A phenylalanine sits on a helix of the Puccinia CipC-like antibiotic response protein, with acidic residues on one side and a loop and a histidine on the other. This patch is the site for a nanobody. All structures and outcomes here are computed, and none comes from a binding assay.

Target: MGFFDHESEERKQYEDFNDFAPIREHKSKISHELISGAAAYEAAKSWEDHKKRNGEPEDHAKAKEIAAGIAGAFVDRMVETHGLDYIDREKAKREARERVESAIDSNGY

Starting nanobody: QVQLQESGGGLVQPGGSLRLSCAASGTIANIKWMGWYRQAPGKERELVASISRHGYEIYAESVEGRFTISRDNVKNTLYLQMNSLKPEDTAMYYCRDHDNNSWGQGTQVTVSS

This is the structural model for those sequences.
């Protein structure tokens, strides 16, 4: 089940964000919390792929650094792709990083 | 495919409240996004509010703080509570199942002195 199971807020936020393809049609504002959760979910999945390609990181701190970088990049892409200029990008990135780092801590590296 | 029927519209004075209902002919629990739209004469249909199956709510700026969307997956009904109504809210209001691009027939809301 990976870092985020079906009951997790991050998985729910990813599903809500991903399934709402017509967000741009409606000029509706979404929260930075939805973005940060969706990004954390995608980062966790991408982190698993990173491990498969590159092997286990040297230590826990390196694992968190890599995963946090991935989370930040996903926030940037989501904001840019969907024209979410109104989002506090730095807050969303910080929250996404914290959420994926916490997940790594909880699953024991 | 779920059929949708709106009700609860009417004539109300500025500052008043209305509660719209959208009864579905089947289960709505797995519908990912449902919403309320409105169309005033001579204007494009626009989103008023949407709600995900996980309860995440999105509102148009013009109604935020005044309208509340909710869904009852037991009664298979979508609601729109409309408070502090303004003449600018006058429109035909439509319920939408976004997943299947299904629309109800609409209910008229008229805000006038």
């Amino acid at each position: 089940m990976g870092f985020f199971d079906h009951e997790s807020e991050e998985r729910k936020q990813y599903e809500d964000f991903n399934d709402f393809a017509p967000i741009r049609e409606h000029k509706s504002k979404i929260s930075h919390e939805l973005i940060s959760g969706a990004a954390a979910y995608e980062a966790a999945k991408s982190w698993e792929d990173h491990k498969k390609r590159n092997g286990e990181p040297e230590d826990h701190a390196k694992a968190k650094e890599i995963a946090a970088g991935i989370a930040g990049a996903f926030v940037d892409r989501m904001v840019e792709t969907h024209g979410l200029d109104y989002i506090d990008r730095e807050k969303a990135k910080r929250e996404a990083r914290e959420r994926v780092e916490s997940a790594i801590d909880s699953n024991g590296y | 495919q779920v059929q949708l029927q709106e009700s609860g519209g009417g004539l109300v004075q500025p500052g008043g409240s209305l509660r719209l209902s959208c009864a579905a002919s089947g289960t709505i629990a797995n519908i990912k996004w449902m919403g309320w739209y409105r169309q005033a004469p001579g204007k494009e249909r626009e989103l008023v509010a949407s709600i995900s199956r996980h309860g995440y709510e999105i509102y148009a700026e013009s109604v935020e703080g005044r309208f509340t969307i909710s869904r009852d997956n037991v009664k298979n009904t979508l609601y729109l509570q409309m408070n502090s109504l303004k003449p600018e809210d006058t429109a035909m209001y439509y319920c939408r199942d976004h997943d299947n691009n299904s629309w109800g027939q609409g209910t008229q809301v008229t805000v006038s002195s």

Numbering runs sequentially along each chain, without an antibody scheme. Swapped residues belong to the binder, and the residues they touch belong to the target. Each variant is compared with the baseline, the best design so far.

## Variant 1

In CDR2, Ser52 hydrogen-bonds to target Asp16, while Tyr56 bonds to Ser31 and rests on Leu34. What do Ser52 to Tyr and Tyr56 to His do to recognition?

Prediction: Recognition suffers badly. No reliable pose emerges. A ring may crowd position 52, and histidine may fall short of Ser31.

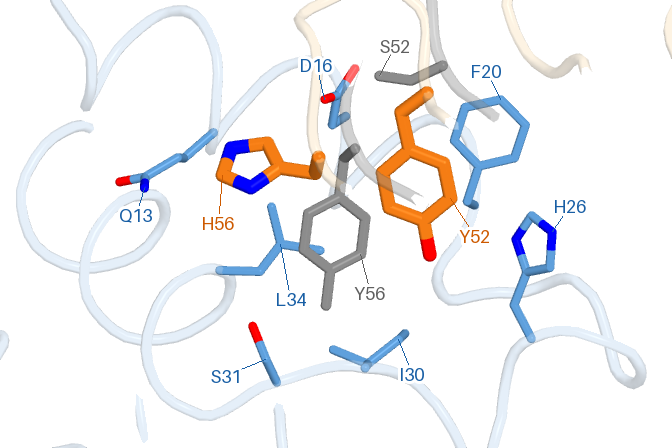
Ser52 to Tyr and Tyr56 to His near target Asp16 and Ser31, with old side chains gray, new ones orange and target residues blue. Here and below, any dashes link polar atoms that lie close in one sampled model; some don't hold up in repeat predictions, and the text doesn't count them.

## Variant 2

Ile58 lies against target Phe20, Ser28 and Ile30; Ser50 grazes Phe20 and Tyr59 grazes Ser28. Rank Ser50 to Asp, Ile58 to Asn and Tyr59 to Leu against the baseline: which binds more strongly?

Prediction: Neither; they look equivalent. Asp50 bonds to His26 and Ser28, Asn58 keeps only Ser28, and Leu59 makes no lasting contact. New hydrogen bonds may offset lost nonpolar packing. The baseline stays.

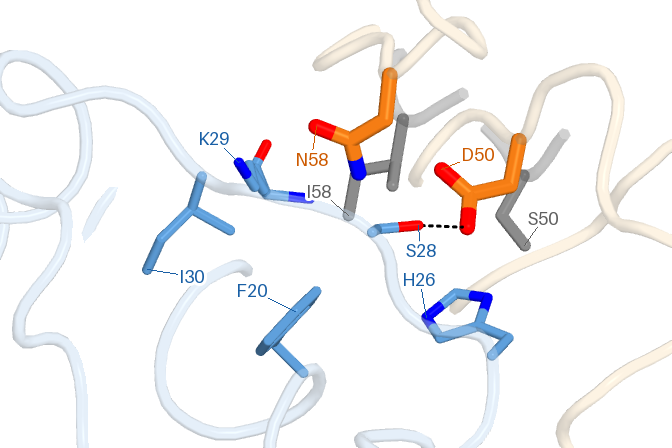
Ile58 to Asn and Ser50 to Asp near target Phe20, His26 and Ser28.

## Variant 3

His54 rests on target Lys12 and Asp16 and bonds to Glu15; Met34, in CDR1, has no stable contact. How would Met34 to Ile and His54 to Tyr change engagement?

Prediction: Engagement is essentially unchanged. Tyr54 keeps these contacts and also packs against Glu15, so another polar ring seems acceptable. Ile34 stays off the interface, and neither swap is kept.

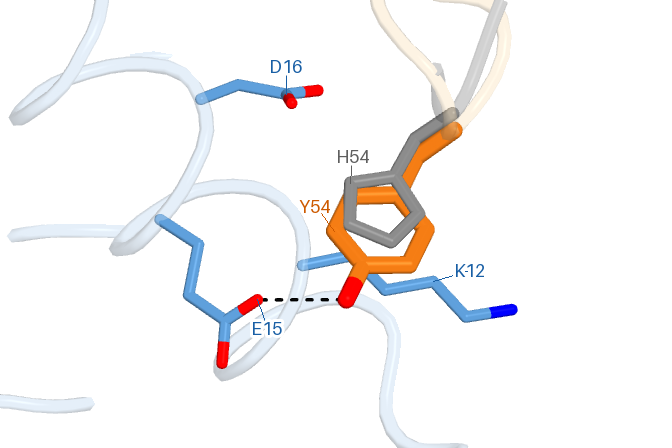
His54 to Tyr beside target Lys12, Glu15 and Asp16.

## Variant 4

Lys32 touches target Asp19, Arg53 forms a salt bridge with Glu15, and Ile58 covers Phe20, Ser28 and Ile30. How is recognition affected by Lys32 to Tyr, Arg53 to Lys and Ile58 to Leu?

Prediction: Recognition suffers. Tyr32 adds hydrogen bonds to Glu15 and Asp16, but Lys53 loses the bridge and Leu58 retains only Ser28. Preserving charge or greasiness apparently cannot replace reach and shape.

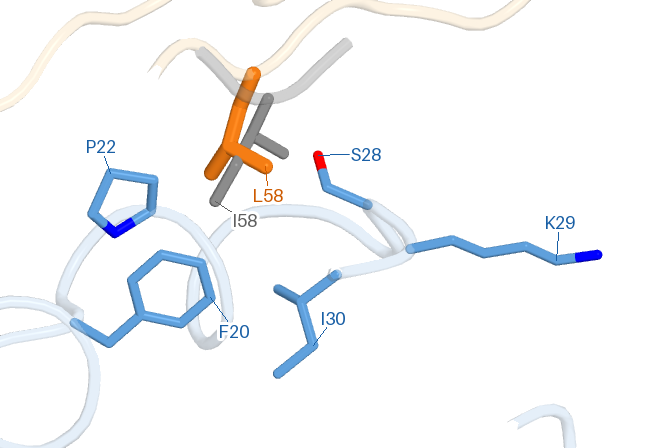
Ile58 to Leu near target Phe20, Ser28 and Ile30.

## Variant 5

His54 bonds to target Glu15, and Arg96 in CDR3 brushes Glu25. Which binds more strongly, the baseline or a variant with His54 to Thr and Arg96 to Ile?

Prediction: The baseline does. Thr54 still touches Lys12 and bonds to Asp16, but seems too short for Glu15. Ile96 has no lasting contact, and binder Trp33 loses its bond to the Asp16 backbone.

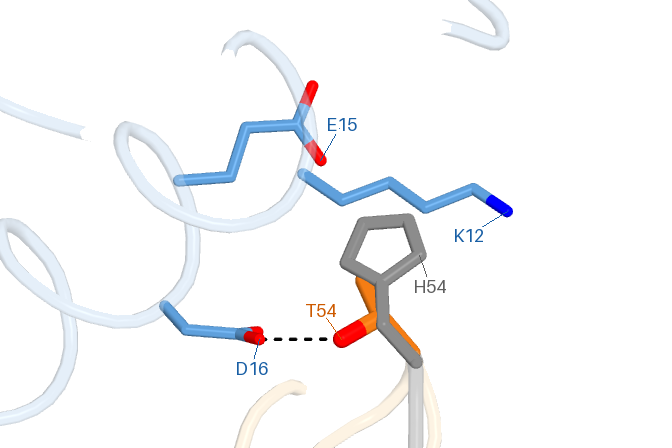
His54 to Thr beside target Lys12, Glu15 and Asp16.

## Variant 6

Lys32 leans on target Asp19, and His54 sits among Lys12, Glu15 and Asp16. How would Lys32 to Gln and His54 to Arg change engagement?

Prediction: It weakens sharply, leaving no dependable pose. Arginine might seem suited to the acids, but its long, charged side chain may conflict with Lys12. Gln32 also removes a charge near Asp19.

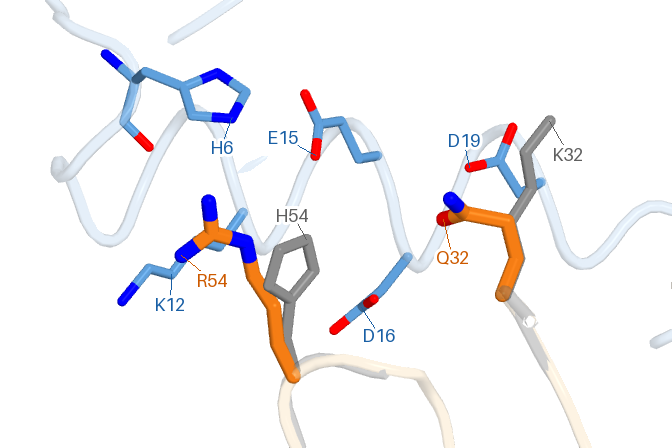
His54 to Arg and Lys32 to Gln, laid onto the baseline pose near target Lys12, Glu15 and Asp19.

## Variant 7

Tyr56 bonds to both backbone and side chain of target Ser31, while Tyr59 skims Ser28. What happens to recognition with Tyr56 to Phe and Tyr59 to Thr?

Prediction: Recognition declines. Phe56 still meets Leu34 but loses both bonds, while Thr59 skims Ser28 as before. The missing hydroxyl is the likelier cause.

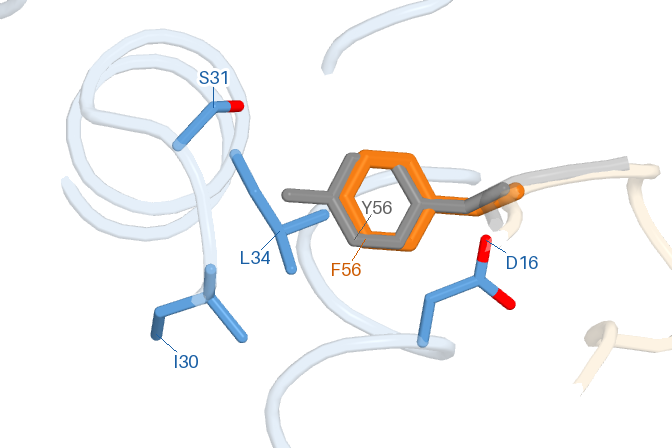
Tyr56 to Phe near target Ser31 and Leu34.

## Variant 8

His54 contacts target Lys12, Glu15 and Asp16; Tyr59 hardly reaches Ser28. How do His54 to Arg and Tyr59 to Trp rank against the baseline?

Prediction: The baseline binds far more strongly, and the variant cannot be placed with confidence. Arg54 has now fared this way with two different partners, which casts suspicion on it.

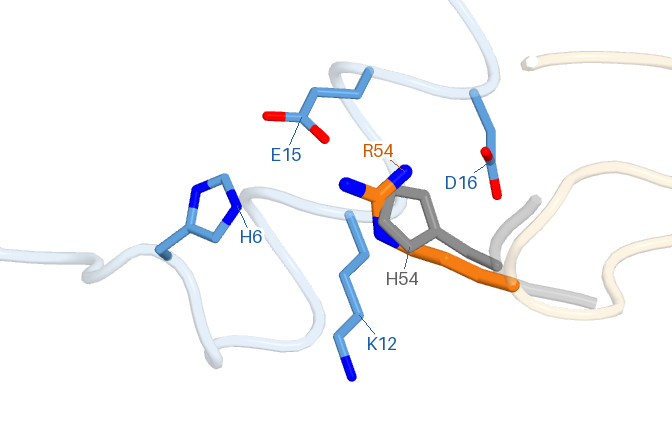
His54 to Arg, laid onto the baseline pose near target Lys12, Glu15 and Asp16.

## Variant 9

Arg53 pairs with target Glu15, and Ile58 fits against Phe20, Ser28 and Ile30. How would Arg53 to Pro and Ile58 to Tyr alter engagement?

Prediction: It weakens greatly, and the pose becomes uncertain. Proline cannot form the salt bridge and may distort CDR2, while tyrosine may be too bulky.

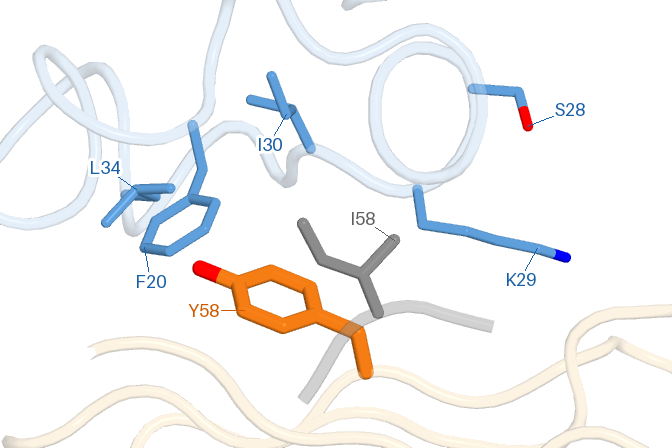
Ile58 to Tyr near target Phe20, Ser28 and Ile30.

## Variant 10

Trp33 in CDR1 covers target Asp16, Asp19 and Phe20 and bonds to the Asp16 backbone. Ser50 grazes Phe20, and His98 in CDR3 touches Pro22. What do Trp33 to Ile, Ser50 to Ala and His98 to Asp do to recognition?

Prediction: Recognition improves, and this becomes the baseline. Ile33 keeps Asp19 and Phe20, while Ala50 and Asp98 make only glancing contacts. The pose shifts, bringing binder Ser52 and Tyr56 onto Phe20. Removing tryptophan's bulk may permit this, though no swap is tested alone.

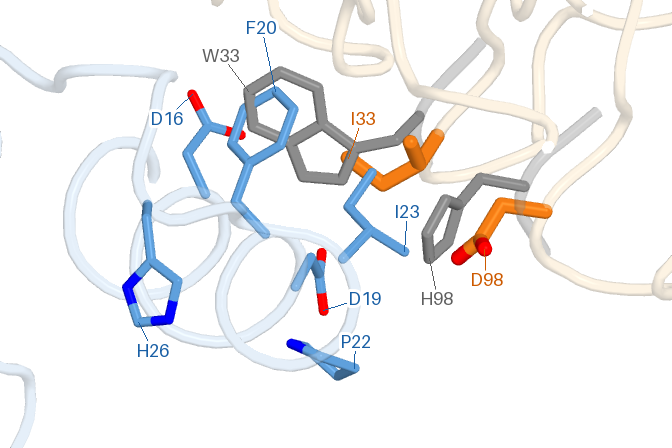
Trp33 to Ile and His98 to Asp near target Asp19, Phe20 and Pro22.

## Variant 11

His54 still bonds to target Glu15, and Arg96 now brushes Ile23. Which is stronger, the baseline or a variant with His54 to Glu and Arg96 to Leu?

Prediction: The baseline, by far. The variant has no credible pose, plausibly because Glu15 and Asp16 repel the added carboxylate.

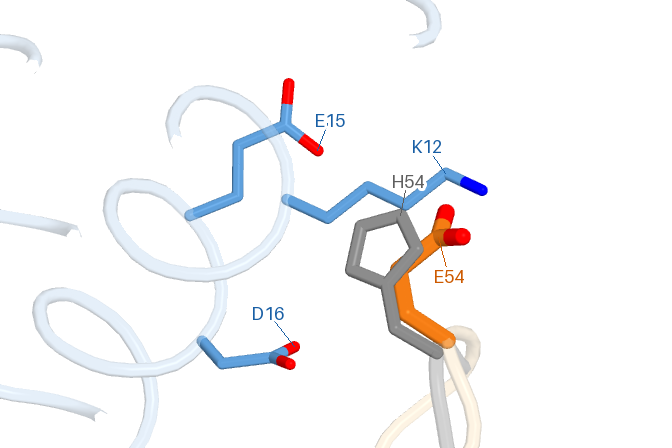
His54 to Glu beside target Lys12, Glu15 and Asp16.

## Variant 12

Tyr56 now spans target Asp16, Phe20 and Leu34 while bonding to Ser31; Asp98 grazes Ile23. How would Tyr56 to Asp and Asp98 to Glu change engagement?

Prediction: It weakens. Glu98 packs against Ile23, but Asp56 loses Ser31 and Leu34 and puts a negative charge near Asp16. Lost reach and repulsion probably both count.

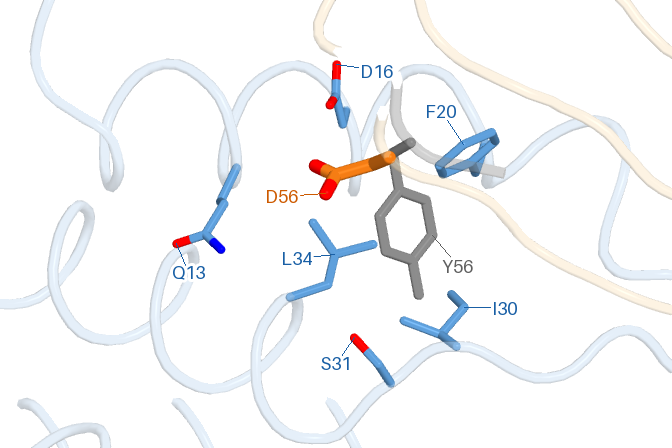
Tyr56 to Asp near target Asp16, Phe20 and Ser31.

## Variant 13

Tyr56 links target Asp16 and Phe20 with Ser31 and Leu34, and Arg96 skims Ile23. How does recognition respond to Tyr56 to Asn and Arg96 to Pro?

Prediction: Recognition suffers. Asn56 bonds to Asp16 but misses Ser31 and Leu34, suggesting that avoiding repulsion is not enough. Pro96 has no stable contact, and binder His54 loses its bond to Glu15.

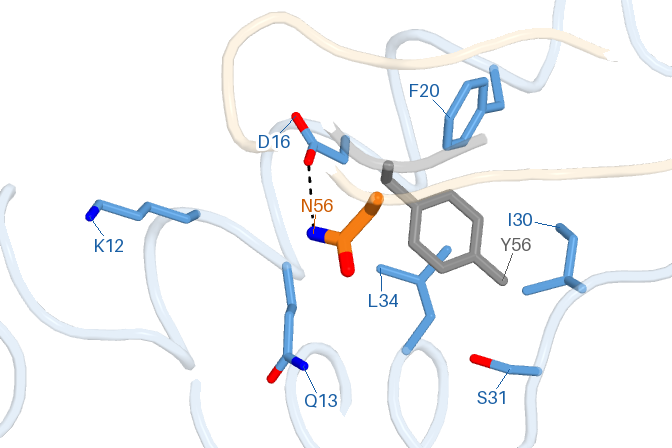
Tyr56 to Asn near target Asp16, Ser31 and Leu34.

## Variant 14

Ser52 bonds to target Asp16 and touches Phe20, while His54 bonds to Glu15. Where do Ser52 to Lys and His54 to Asp rank against the baseline?

Prediction: The baseline is much stronger, and no trustworthy pose is found. Lysine may overfill a tight space, and Asp54 would face two acids.

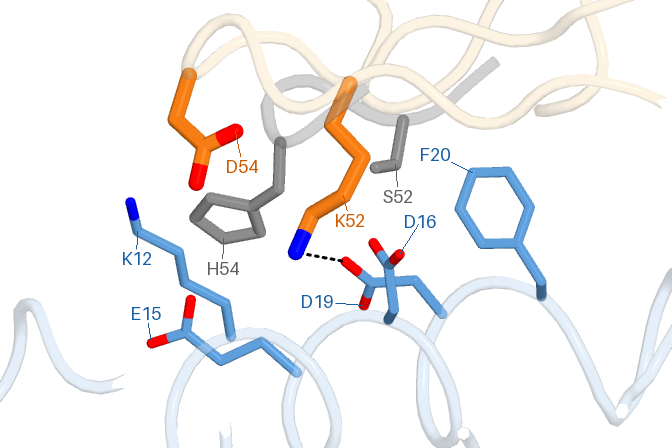
Ser52 to Lys and His54 to Asp near target Glu15, Asp16 and Phe20.

## Variant 15

Ala50 only just reaches target Phe20 and Ile23, and Arg96 brushes Ile23. How would Ala50 to His and Arg96 to Asn affect engagement?

Prediction: It strengthens, and both swaps enter the baseline. His50 packs against Phe20 and His26 and bonds to His26, apparently filling a gap. Binder Ile58 also gains His26 and Lys29. Asn96 makes no lasting contact, so His50 is the likelier contributor, though that is unproven.

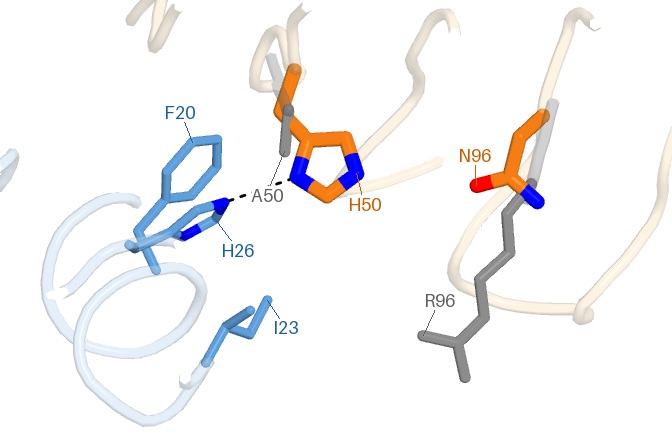
Ala50 to His and Arg96 to Asn, with target Phe20, Ile23 and His26.

## Variant 16

Tyr56 bonds to the backbone of target Lys29 and Ser31, and Ile58 lies against Phe20, His26 and Lys29. What do Tyr56 to Met and Ile58 to Lys mean for recognition?

Prediction: Recognition suffers greatly. Met56 preserves the packing on Asp16, Phe20 and Leu34 but neither bond. Lys58 bonds to the Lys29 backbone, yet its charge may sit poorly beside that lysine and Phe20.

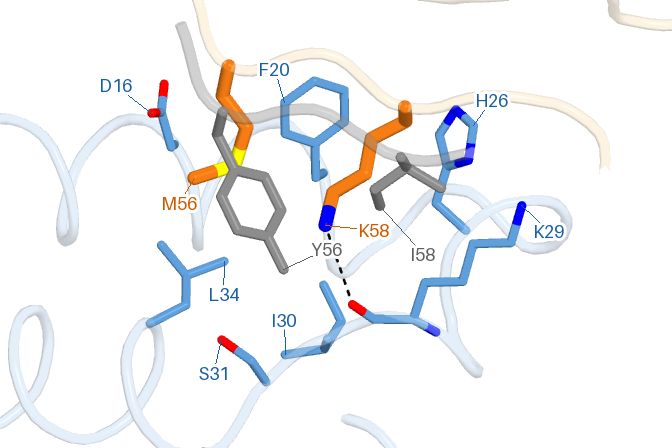
Tyr56 to Met and Ile58 to Lys near target Phe20, Lys29 and Ser31.

## Variant 17

Lys32 and Ile33 both touch target Asp19, and Ile33 also meets Phe20. Which binds more strongly, the baseline or a variant with Lys32 to His and Ile33 to Thr?

Prediction: The baseline, by a wide margin. His32 scarcely reaches Asp19, Thr33 loses Phe20, and binder Arg53 loses its bridge to Glu15. Both positive charge and nonpolar cover may be missed.

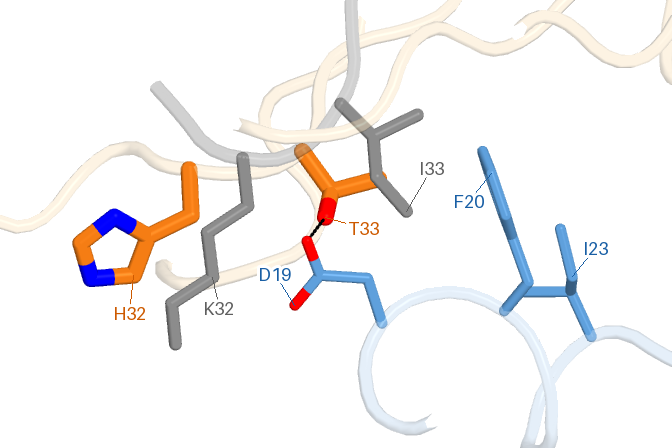
Ile33 to Thr and Lys32 to His near target Asp19 and Phe20.

## Variant 18

His50 contacts target Phe20 and bonds to His26, while Ile51 grazes Phe20. How would His50 to Asn and Ile51 to Leu change engagement?

Prediction: It weakens. Asn50 keeps Phe20 but loses His26, while Leu51 behaves much like isoleucine. The ring's contact with both residues probably matters.

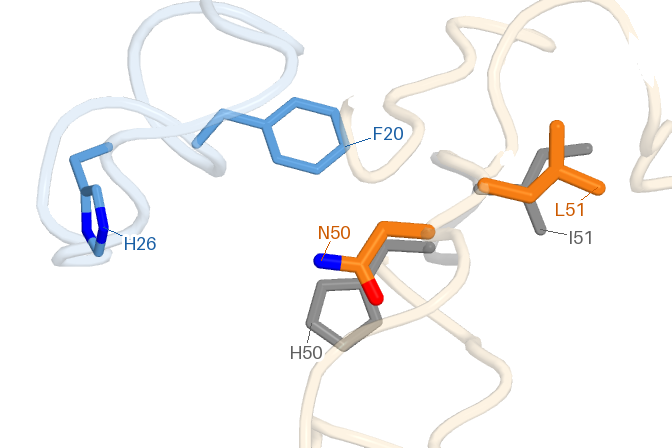
His50 to Asn and Ile51 to Leu near target Phe20 and His26.

## Variant 19

Ser52 bonds to target Asp16 and touches Phe20; Asp98 brushes Ile23. What is the effect of Ser52 to Ala and Asp98 to Phe on recognition?

Prediction: Recognition improves, and both swaps are kept. Ala52 gives up the bond but nestles against Asp16 and Phe20, and the backbone of binder His54 now bonds to Asp16. Phe98 and binder Ile33 both pack against Ile23. Better nonpolar cover may explain the gain, though the swaps' shares are unknown.

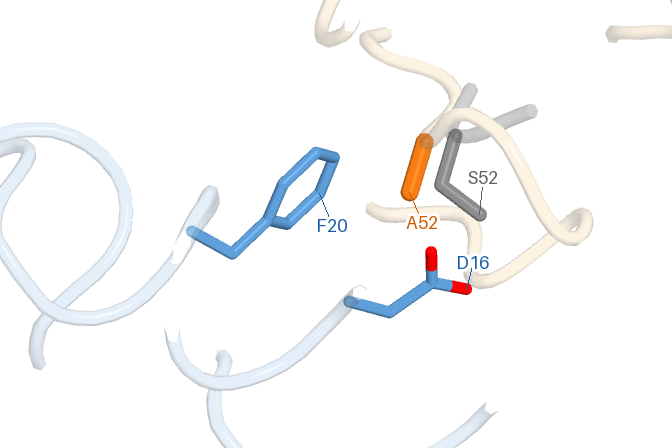
Ser52 to Ala beside target Asp16 and Phe20.

## What the target wants

The best design carries Ile33, His50, Ala52, Asn96 and Phe98. It is predicted to bind far better than the start, with a confidently modelled interface.

Final nanobody: QVQLQESGGGLVQPGGSLRLSCAASGTIANIKIMGWYRQAPGKERELVAHIARHGYEIYAESVEGRFTISRDNVKNTLYLQMNSLKPEDTAMYYCNDFDNNSWGQGTQVTVSS

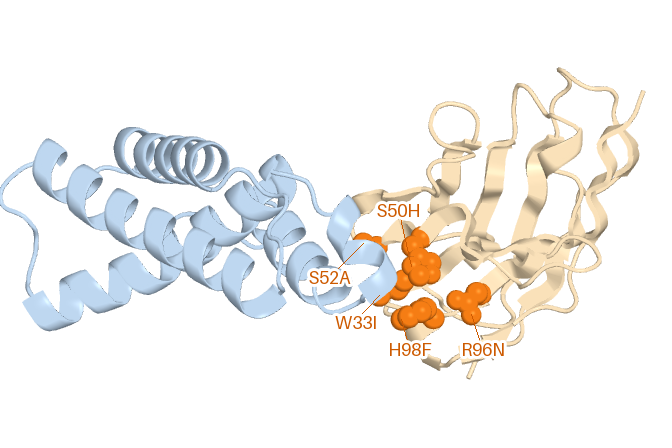
The final complex, with the target pale blue, the binder pale orange and side chains that differ from the start as orange spheres.

The predictions favor surrounding target Phe20 with well-fitted binder side chains: isoleucines at 33 and 58, a small residue at 52, and histidine at 50, which also bonds to target His26. Tyrosine is favored at 56, where its ring reaches target Leu34 and its hydroxyl the Ser31 loop. Phenylalanine at 98 suits target Ile23.

Along the target's acidic helix, they favor a polar ring at binder position 54, either histidine or tyrosine, and retaining Lys32 and Arg53, which both meet target Asp19 in the final model.

They disfavor acids or arginine at 54, large residues at 52, tyrosine or lysine at 58, and every tested replacement of Tyr56. Because the swaps come in groups, each preference remains an inference.